The target is the methylamine utilization protein from a Candidatus Rokubacteria bacterium, possibly a single domain of it.

Target sequence: MTERIARLAALVPFGLLGLLQPAAAQDCKTTHEVEITFQGARGFKPRELHVRVGDCVRWVNETHIEHSAVAVDRSFHTGTLMPGSANVIKFDTPGDVPYTCGPHPPMVGKIVVEP

Starting binder, a nanobody: QVQLVESGGGVVQTGDSLMLSCTVSGHTFSNSLYGWFRQTPRKQREFVAAIVVSVDITIYGNSVKGRFTVSRDNAKNMVYLRMNSLKPEDTAVYFCAVIEPDYSGYSYYRGNYYWGQGTQVTVSS

Folding the sequences together gives this model.
């Protein structure tokens, strides 16, 4: 019984571990991009982005200050985006996902997730 | 210092319309994000709608999109929620809130909101 478990563990090569980690965390069909361009109500570009179920969105902070994208329904949070950094969120549920910038609540956007 | 007072709640029938008002005082209205939230017993507070009052940009929750409209009157320091096509599931206490900066990025409830006392809306079937 225990010998079969040990044989399965020995079949995982080191090269596949690198693939499994990135692929498991980031299995996007398509990755779209939102640029954060300035601190203001229209600082997310585009402010409304249409994606399909299984797509990802990458927020890129192109400013000199901290930003984030935080869903108002709490379904996602990019975490803090330092100047020049980015993060990726996968969208698996159809519907509108309005969001704000945590440090700057008047910065608002929306992801529209189509079936 | 920020005070938010909701009004306009009441008992209505399915299909009716109702308008809620929120009077804001305490020295800061401009360049803010104000929101409407609602709560029923035994459930967490649900986002309804919000407005960036300086530029009239609005966002809506999925359950109210196309039925509710948030608006403002900057001269009167007021935010409104127009609720059309009301359903029994819209029955809740409705809260006005100002949404303050949150540098942690993970908490909407850790003192980053100032809340009104709420106004009851009851929709009979």
């Amino acid at each position: 019984m225990t010998e079969r478990i040990a044989r399965l563990a020995a079949l995982v090569p080191f090269g596949l571990l690198g693939l499994l980690q990135p692929a498991a965390a980031q299995d996007c069909k398509t990755t779209h991009e939102v640029e954060i361009t300035f601190q203001g109500a229209r600082g997310f570009k585009p402010r409304e982005l249409h994606v399909r179920v299984g797509d990802c969105v990458r927020w890129v902070n192109e400013t000199h200050i901290e930003h984030s994208a935080v869903a108002v329904d709490r379904s996602f949070h990019t975490g803090t985006l330092m100047p020049g950094s980015a993060n990726v969120i996968k969208f698996d549920t159809p519907g509108d996902v309005p969001y704000t910038c945590g440090p700057h609540p008047p910065m608002v956007g929306k992801i529209v997730v189509e079936p | 210092q920020v005070q938010l007072v909701e009004s306009g709640g009441g008992v209505v029938q399915t299909g009716d319309s109702l308008m809620l008002s929120c009077t804001v005082s305490g020295h800061t209205f401009s360049n803010s994000l104000y929101g409407w939230f609602r709560q029923t017993p035994r459930k967490q507070r649900e986002f309804v709608a919000a407005i960036v009052v300086s530029v009239d940009i609005t966002i809506y929750g999925n359950s109210v999109k196309g039925r509710f409209t948030v608006s403002r009157d900057n001269a009167k320091n007021m935010v409104y929620l127009r609720m059309n096509s009301l359903k029994p599931e819209d029955t809740a206490v409705y809260f006005c809130a100002v949404i303050e900066p949150d540098y942690s990025g993970y908490s909407y409830y850790r003192g980053n909101y100032y809340w009104g006392q709420g106004t009851q809306v009851t929709v009979s079937s």

Residues are numbered sequentially along each chain. Every structure and every change in binding described here is computed by a model; none has been measured.

## Design 1

Replacements: S32G in CDR1, with D102E and Y103L in CDR3. Upon S32G, D102E and Y103L, the complex with the target is predicted to form far less readily, so the starting binder remains the best design so far. In that binder, Ser32 only grazes the target's Pro106, Asp102 pairs backbone to backbone with the target's Gly102 through a hydrogen bond, and Tyr103 lies against the target's Pro103. For the variant, the model offers no reliable placement of the new residues. One possible reason is that Leu103 lacks the aromatic ring that Tyr103 sets against proline, but the three replacements cannot be separated.

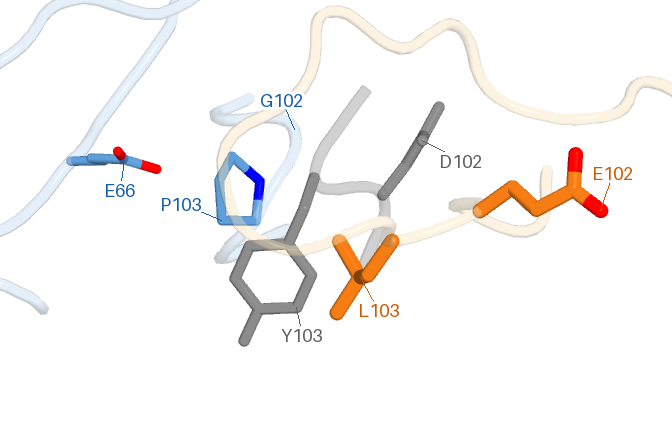
Close-up of D102E and Y103L near the target's Glu66, Gly102 and Pro103, with old side chains in gray, new ones in orange and target residues in blue. Throughout, dashed lines are the polar contacts of just the one model drawn; the discussion ignores those that don't recur across predictions.

## Design 2

Replacements: I59M in CDR2 and R110W in CDR3. The predicted binding call for I59M with R110W against the target is a gain, and both are carried forward. Met59 keeps the contacts Ile59 had, with the target's Pro98 and Val108. Position 110 changes more: Arg110 has no lasting contact, while Trp110 covers the target's Val70, Arg74 and His77. Elsewhere, the binder's Phe37 reaches Val72 and its Ile57 reaches Val108. A large aromatic side chain probably suits this mixed surface better than a second positive charge near Arg74, though I59M may contribute too.

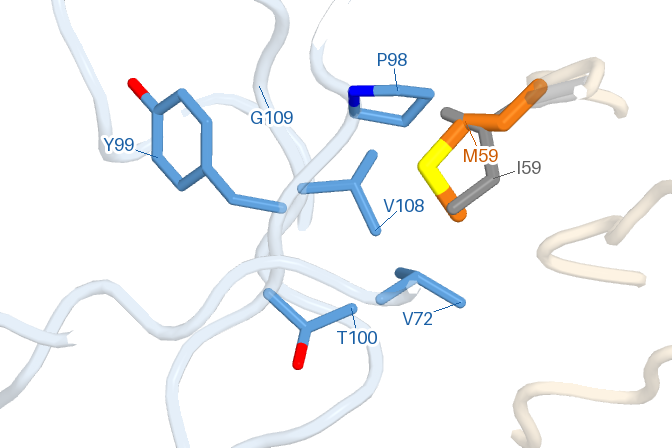
Close-up of I59M, with the target's Val72, Pro98, Tyr99, Thr100, Val108 and Gly109 drawn.

## Design 3

Replacements: D102F and S104D, both in CDR3. The D102F, S104D variant — no gain, no loss, by the model's estimate; the best design so far stays as it was. Asp102 had its backbone hydrogen-bonded to that of the target's Gly102; Phe102 only grazes that glycine. Position 104 has no lasting contact with the target as either serine or aspartate. The contacts do not show why weakening the backbone pairing carries no predicted cost here.

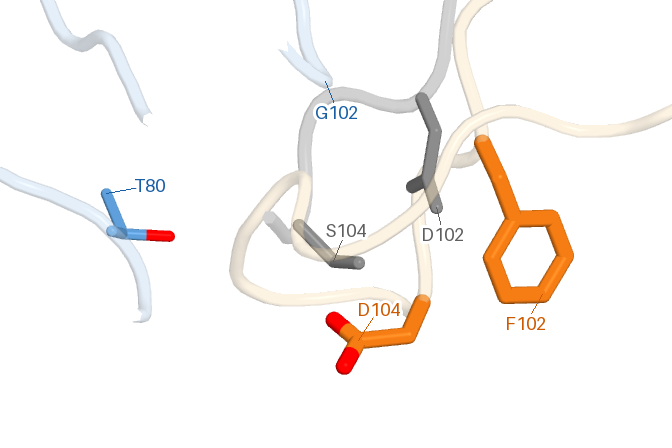
Close-up of D102F and S104D, with the target's Thr80 and Gly102 drawn.

## Design 4

Replacements: D102F again, now with Y109G, also in CDR3. Engineered into the best design so far, D102F and Y109G are predicted to tighten binding to the target, and both are carried forward. This time Phe102 keeps the backbone-to-backbone hydrogen bond with the target's Gly102. Tyr109 had no lasting contact, whereas Gly109 makes a hydrogen bond from its backbone to the target's His77. The binder's Ile57 lets go of Val108. Removing the bulky tyrosine side chain may let the backbone come close to His77, but the pair was tested together, so neither replacement earns the credit alone.

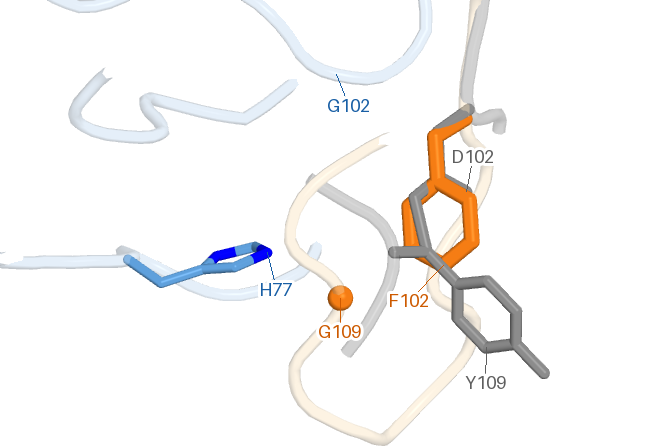
Close-up of D102F and Y109G, with the target's His77 and Gly102 drawn.

## Design 5

Replacements: P101L, F102Q and Y103N, three neighbors in CDR3. Taken by itself, the P101L, F102Q, Y103N variant may well bind the target far less tightly than the best design so far, on the model's prediction, and it is set aside. Leu101 keeps the target's Pro105 but trades Pro103 for Gly102. Gln102 loses the steady backbone pairing with Gly102, and Asn103 merely grazes Pro103, where Tyr103 had rested. The binder's Leu33 also leaves Thr100 and Val108, while scattered new contacts form around Val72, Asp73 and Val108. Small, polar asparagine is probably a poor substitute for an aromatic ring against proline.

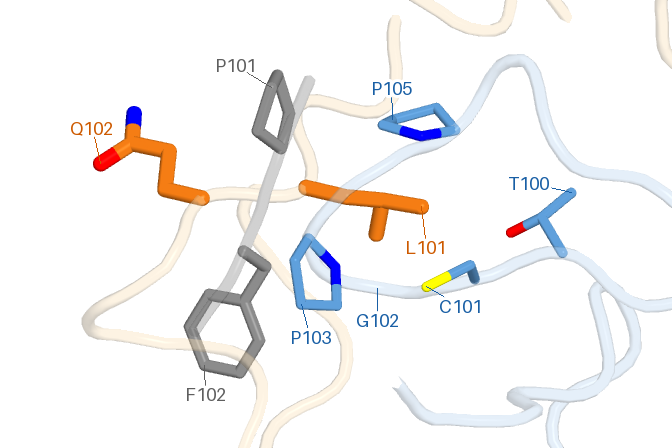
Close-up of P101L and F102Q, with the target's Thr100, Cys101, Gly102, Pro103 and Pro105 drawn.

## Design 6

Replacements: S32D in CDR1 and Y113Q in CDR3. After S32D and Y113Q, the binder is expected to show a large loss in affinity relative to the best design so far, which stays unchanged. Neither position holds the target firmly beforehand: Ser32 only skims Pro106, and Tyr113 has no lasting contact. The visible damage is next door, where Leu33 loses the target's Thr100, Pro105 and Val108. The charge on Asp32 may disturb this largely nonpolar region, although Y113Q could also be responsible. New contacts from Ile57 to Val108 and from Trp110 to Val72 do not make up the predicted loss.

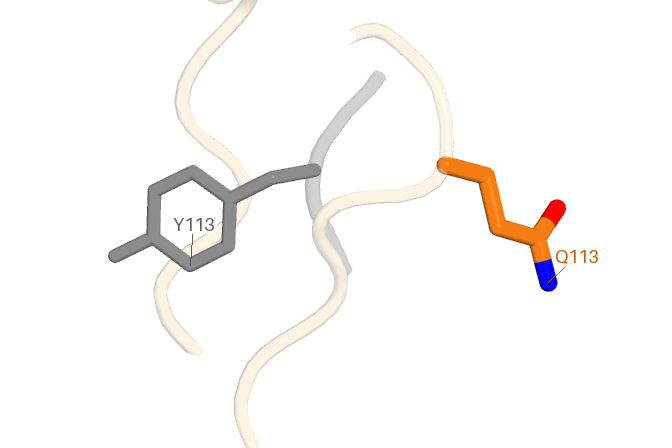
Close-up of Y113Q, with the old binder laid onto the new pose and no target residue close enough to be drawn.

## Design 7

Replacements: L33K in CDR1, with F102M and S104F in CDR3. Upon L33K, F102M and S104F, the complex with the target is predicted to form far less readily, and none is kept. Leu33 sat against the target's Thr100, Pro105 and Val108, Phe102 held the backbone pairing with Gly102, and Ser104 had a hydrogen bond to Thr80. The model cannot settle where the replacements go. A positively charged lysine is a likely misfit for the nonpolar surface that Leu33 covered, but its share of the loss is not isolated.

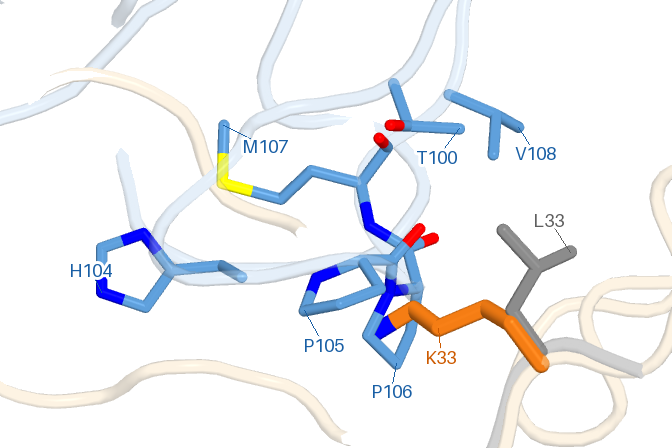
Close-up of L33K, with the variant laid onto the earlier design's pose and the target's Thr100, His104, Pro105, Pro106, Met107 and Val108 drawn.

## Design 8

Replacements: F29S in CDR1 and F102S in CDR3. The predicted binding call for F29S with F102S against the target is a large loss, and the best design so far is retained. Position 29 has no lasting target contact before or after. At position 102, the steady backbone pairing with the target's Gly102 gives way to light touches on Gly102 and Pro103. Leu33 also loses Thr100, though Asn31 gains Pro106. The binder's Lys65 now lies near the target's Lys110, and repulsion between these like charges may add to the loss.

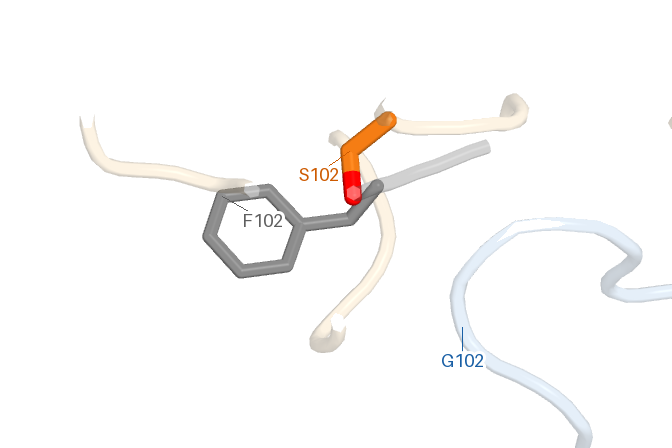
Close-up of F102S, with the target's Gly102 drawn.

## Design 9

Replacements: M59I in CDR2, restoring the original residue, and G109S in CDR3. The M59I, G109S variant — drop; it is predicted to bind the target far worse. Yet Ile59 still covers the target's Pro98 and Val108, just as Met59 did, and Ser109 still makes the backbone hydrogen bond to His77. The contacts therefore do not explain the result. An interface can look intact and still be ranked much lower.

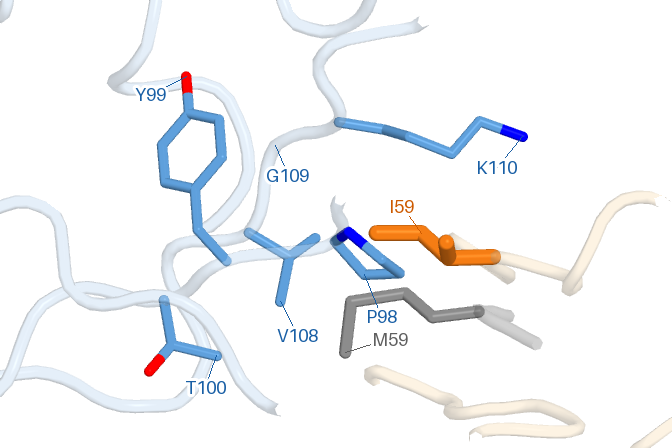
Close-up of M59I, with the target's Pro98, Tyr99, Thr100, Val108, Gly109 and Lys110 drawn.

## Design 10

Replacements: V52P in CDR2, with S104D and G105S in CDR3. Engineered into the best design so far, V52P, S104D and G105S are predicted to tighten binding to the target, and all three are carried forward. Pro52 keeps the target's Pro106 but gives up Val108. Asp104 loses the hydrogen bond Ser104 had with Thr80, while Ser105 lightly touches His77, Gly79 and Thr80. Around them, Asn31 gains Pro106, Phe47 gains Asp73, and Leu33 exchanges Thr100, Pro105 and Val108 for Val72. With contacts both won and lost, the contacts do not show which replacement helps.

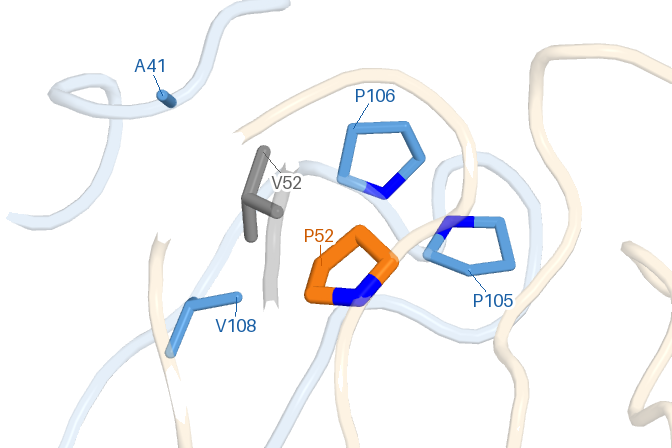
Close-up of V52P, with the target's Ala41, Pro105, Pro106 and Val108 drawn.

## Design 11

Replacements: P52G in CDR2 and G109F in CDR3. Taken by itself, the P52G, G109F variant may well bind the target far less tightly than the best design so far, on the model's prediction, and it is not kept. Gly52 leaves the target's Pro106, and Phe109 swaps a backbone hydrogen bond to His77 for a light touch on Arg74. The whole pose moves: Leu33 goes from Val72 to Pro105 and Pro106, Phe47 from Asp73 to Pro98, and Asn31 leaves Pro106. Glycine has no side chain to cover proline, which may be part of the problem.

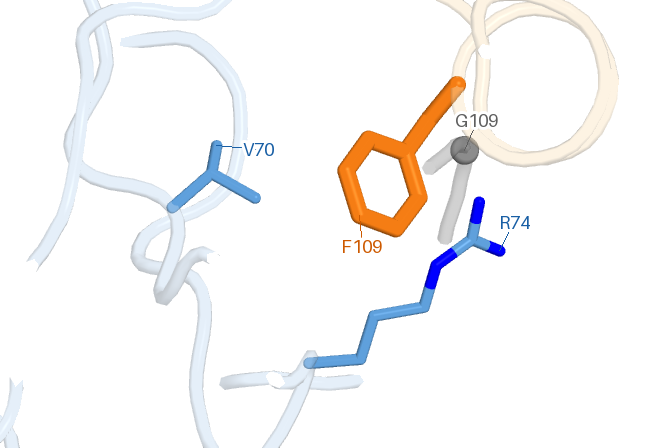
Close-up of G109F, with the target's Val70 and Arg74 drawn.

## Design 12

Replacements: P52G again, with F102L and Y103H in CDR3. After P52G, F102L and Y103H, the binder is expected to show a large loss in affinity relative to the best design so far, which does not change. His103 still covers the target's Pro103. Leu102 keeps Gly102, including the backbone pairing, but loses the contact Phe102 had with Val70. Gly52 again leaves Pro106, and Leu33, Phe47 and Asn31 shift just as in the previous design. That shared pattern suggests the rearrangement is tied to P52G, the one replacement common to both, though it does not assign the whole loss.

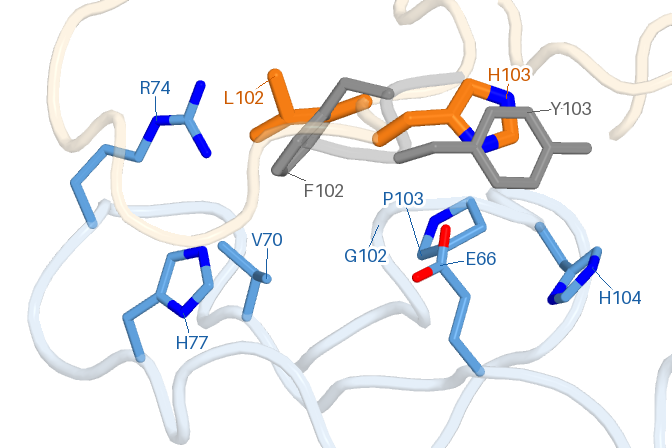
Close-up of F102L and Y103H, with the target's Glu66, Val70, Arg74, His77, Gly102, Pro103 and His104 drawn.

## Design 13

Replacements: N31L in CDR1 and F102M in CDR3. Upon N31L and F102M, the complex with the target is predicted to form far less readily, and neither is kept. Leu31 still covers the target's Pro106, as Asn31 did. Met102, however, loses both Val70 and the backbone pairing with Gly102, leaving slight touches on Gly102 and Pro103. Leu33 drops Val72, while Ile57 gains Arg47. Methionine is nonpolar but not aromatic, so the missing ring may matter at position 102.

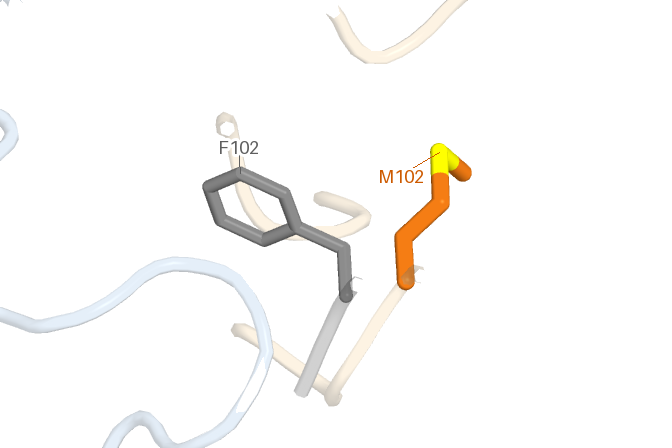
Close-up of F102M, with the old binder laid onto the new pose and no target residue close enough to be drawn.

## Design 14

Replacements: L33F in CDR1 and P52G in CDR2. The predicted binding call for L33F with P52G against the target is a large loss, so the best design so far stands. There, Leu33 rests on the target's Val72 and Pro52 on Pro106. In the variant, neither new residue can be placed with confidence. Phenylalanine is nonpolar like leucine but bulkier, so size may be the difficulty at position 33; P52G could equally account for the loss.

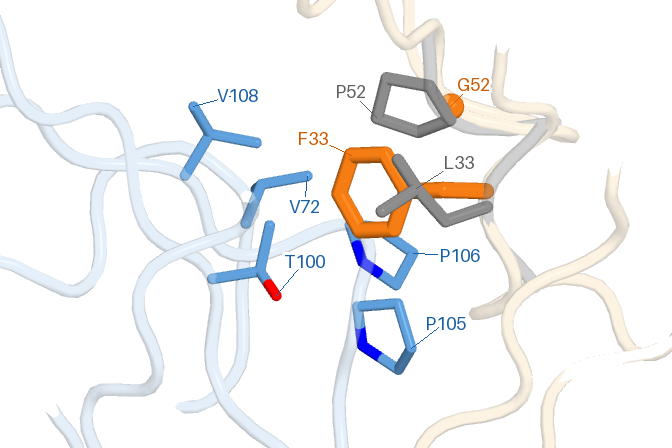
Close-up of L33F and P52G, with the variant laid onto the earlier design's pose and the target's Val72, Thr100, Pro105, Pro106 and Val108 drawn.

## Design 15

Replacements: F102S, Y103D and S105Y, all in CDR3. The F102S, Y103D, S105Y variant — drop; it is predicted to bind the target worse. Ser102 keeps the backbone pairing with the target's Gly102 but loses Val70. Asp103 has no lasting contact, and Tyr105 only skims Glu66 and Thr80. Other contacts go too: Leu33 with Val72, Met59 with Thr100, and Pro101 with Pro103. Gly109 gains a backbone hydrogen bond to Ser68. Charged aspartate is probably ill suited to the proline that Tyr103 covered.

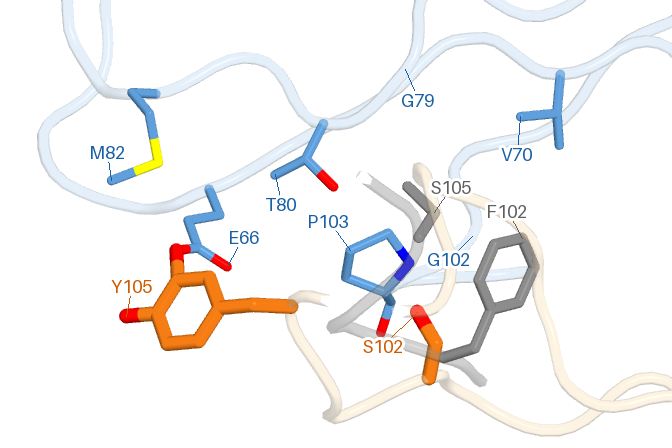
Close-up of F102S and S105Y, with the target's Glu66, Val70, Gly79, Thr80, Met82, Gly102 and Pro103 drawn.

## Design 16

Replacements: L33I in CDR1 and Y113S in CDR3. Engineered into the best design so far, L33I and Y113S are predicted to loosen binding to the target greatly, and they are dropped. Ile33 moves from the target's Val72 to Thr100 and Pro105. Ser113 loses Arg74, which Tyr113 had covered, and Trp110 loses Val70, Phe76 and His77. New contacts from Ile57 to Arg47 and Tyr108 to His77 do not offset this in the prediction. Small serine cannot offer Arg74 the aromatic surface of tyrosine, a plausible part of the loss.

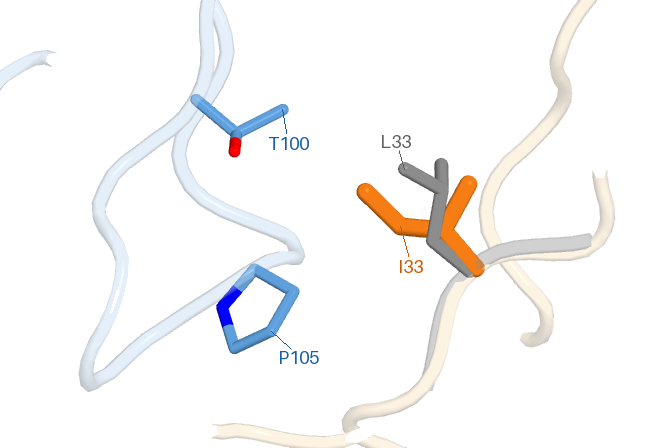
Close-up of L33I, with the old binder laid onto the new pose and the target's Thr100 and Pro105 drawn.

## Design 17

Replacements: P52I in CDR2 and I99M in CDR3. Taken by itself, the P52I, I99M variant may well bind the target less tightly than the best design so far, on the model's prediction, and it is not adopted. Ile52 still covers the target's Pro106, and position 99 makes only light contact before and after. Met59 trades Val108 for Val72, and Lys65 no longer lies against Asp96. Looser contact between those opposite charges may contribute, but the cause remains uncertain.

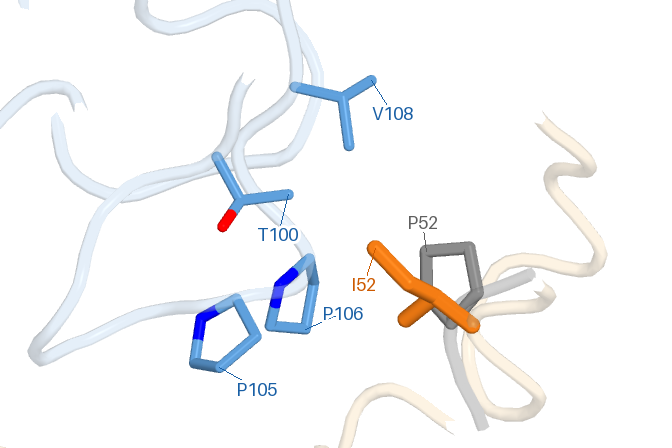
Close-up of P52I, with the target's Thr100, Pro105, Pro106 and Val108 drawn.

## Design 18

Replacements: P52L in CDR2 and P101V in CDR3. After P52L and P101V, the binder is expected to show a large loss in affinity relative to the best design so far, which again stays in place. Pro52 had covered the target's Pro106, and Pro101 had covered Pro103 and Pro105. The model gives no trustworthy position for either new residue. Both are nonpolar, so polarity does not explain the loss, and the contacts offer no further clue.

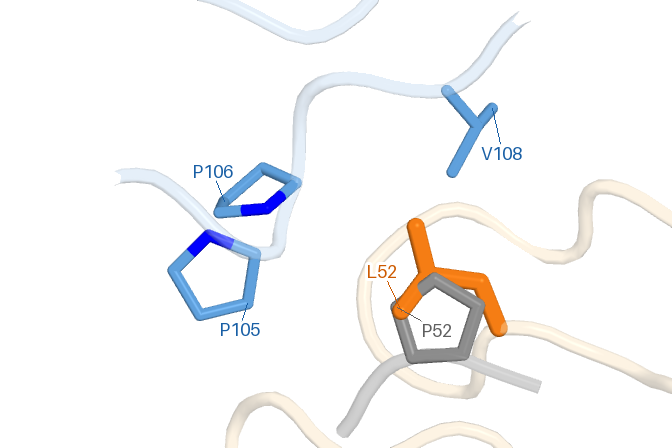
Close-up of P52L, with the target's Pro105, Pro106 and Val108 drawn.

## The overall best

The overall best is the tenth design, which carries I59M, R110W, D102F, Y109G, V52P, S104D and G105S. It is predicted to bind far better than the starting binder.

Final binder sequence: QVQLVESGGGVVQTGDSLMLSCTVSGHTFSNSLYGWFRQTPRKQREFVAAIPVSVDITMYGNSVKGRFTVSRDNAKNMVYLRMNSLKPEDTAVYFCAVIEPFYDSYSYGWGNYYWGQGTQVTVSS

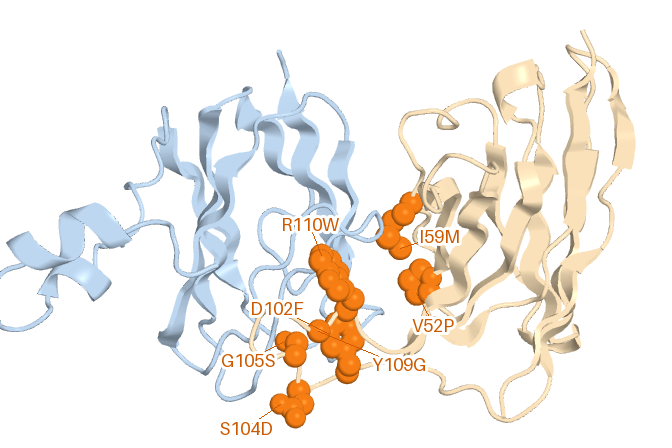
The whole final complex, with the target in pale blue, the binder in pale orange and the side chains that differ from the start shown as orange spheres.

## What this target wants from a binder

The predictions favor a broad, mostly nonpolar and aromatic interface with a few polar anchors. In CDR3, they favor Trp110 over the target's Val70, Arg74, Phe76 and His77, Tyr113 on Arg74, Tyr103 on Pro103, and Pro101 on Pro103 and Pro105. At position 102, phenylalanine reaches Val70 while its backbone pairs with Gly102; every later substitute there appears in a weaker design, always in company. Glycine at 109 offers a backbone hydrogen bond to His77, but serine keeps that bond in a design ranked far lower, so the bond alone is not enough.

In CDR1 and CDR2, the predictions favor Leu33 on Val72, Pro52 on Pro106, and Met59 on Pro98, Thr100 and Val108. Being nonpolar does not suffice: isoleucine and phenylalanine at 33, and isoleucine and leucine at 52, all occur in weaker designs. In the framework, Phe47 covers Val72 and Asp73, the side chain of Asn62 hydrogen-bonds to the backbone of Asp96, and Lys65 forms a salt bridge with Asp96. Asn62 and Lys65 were never replaced, so their importance is inferred from contacts alone.

The predictions advise against glycine at 52, charge at 32 or 33, and small or charged residues in place of Tyr103. Since every design combined replacements, these are cautions about combinations, and each would need testing alone.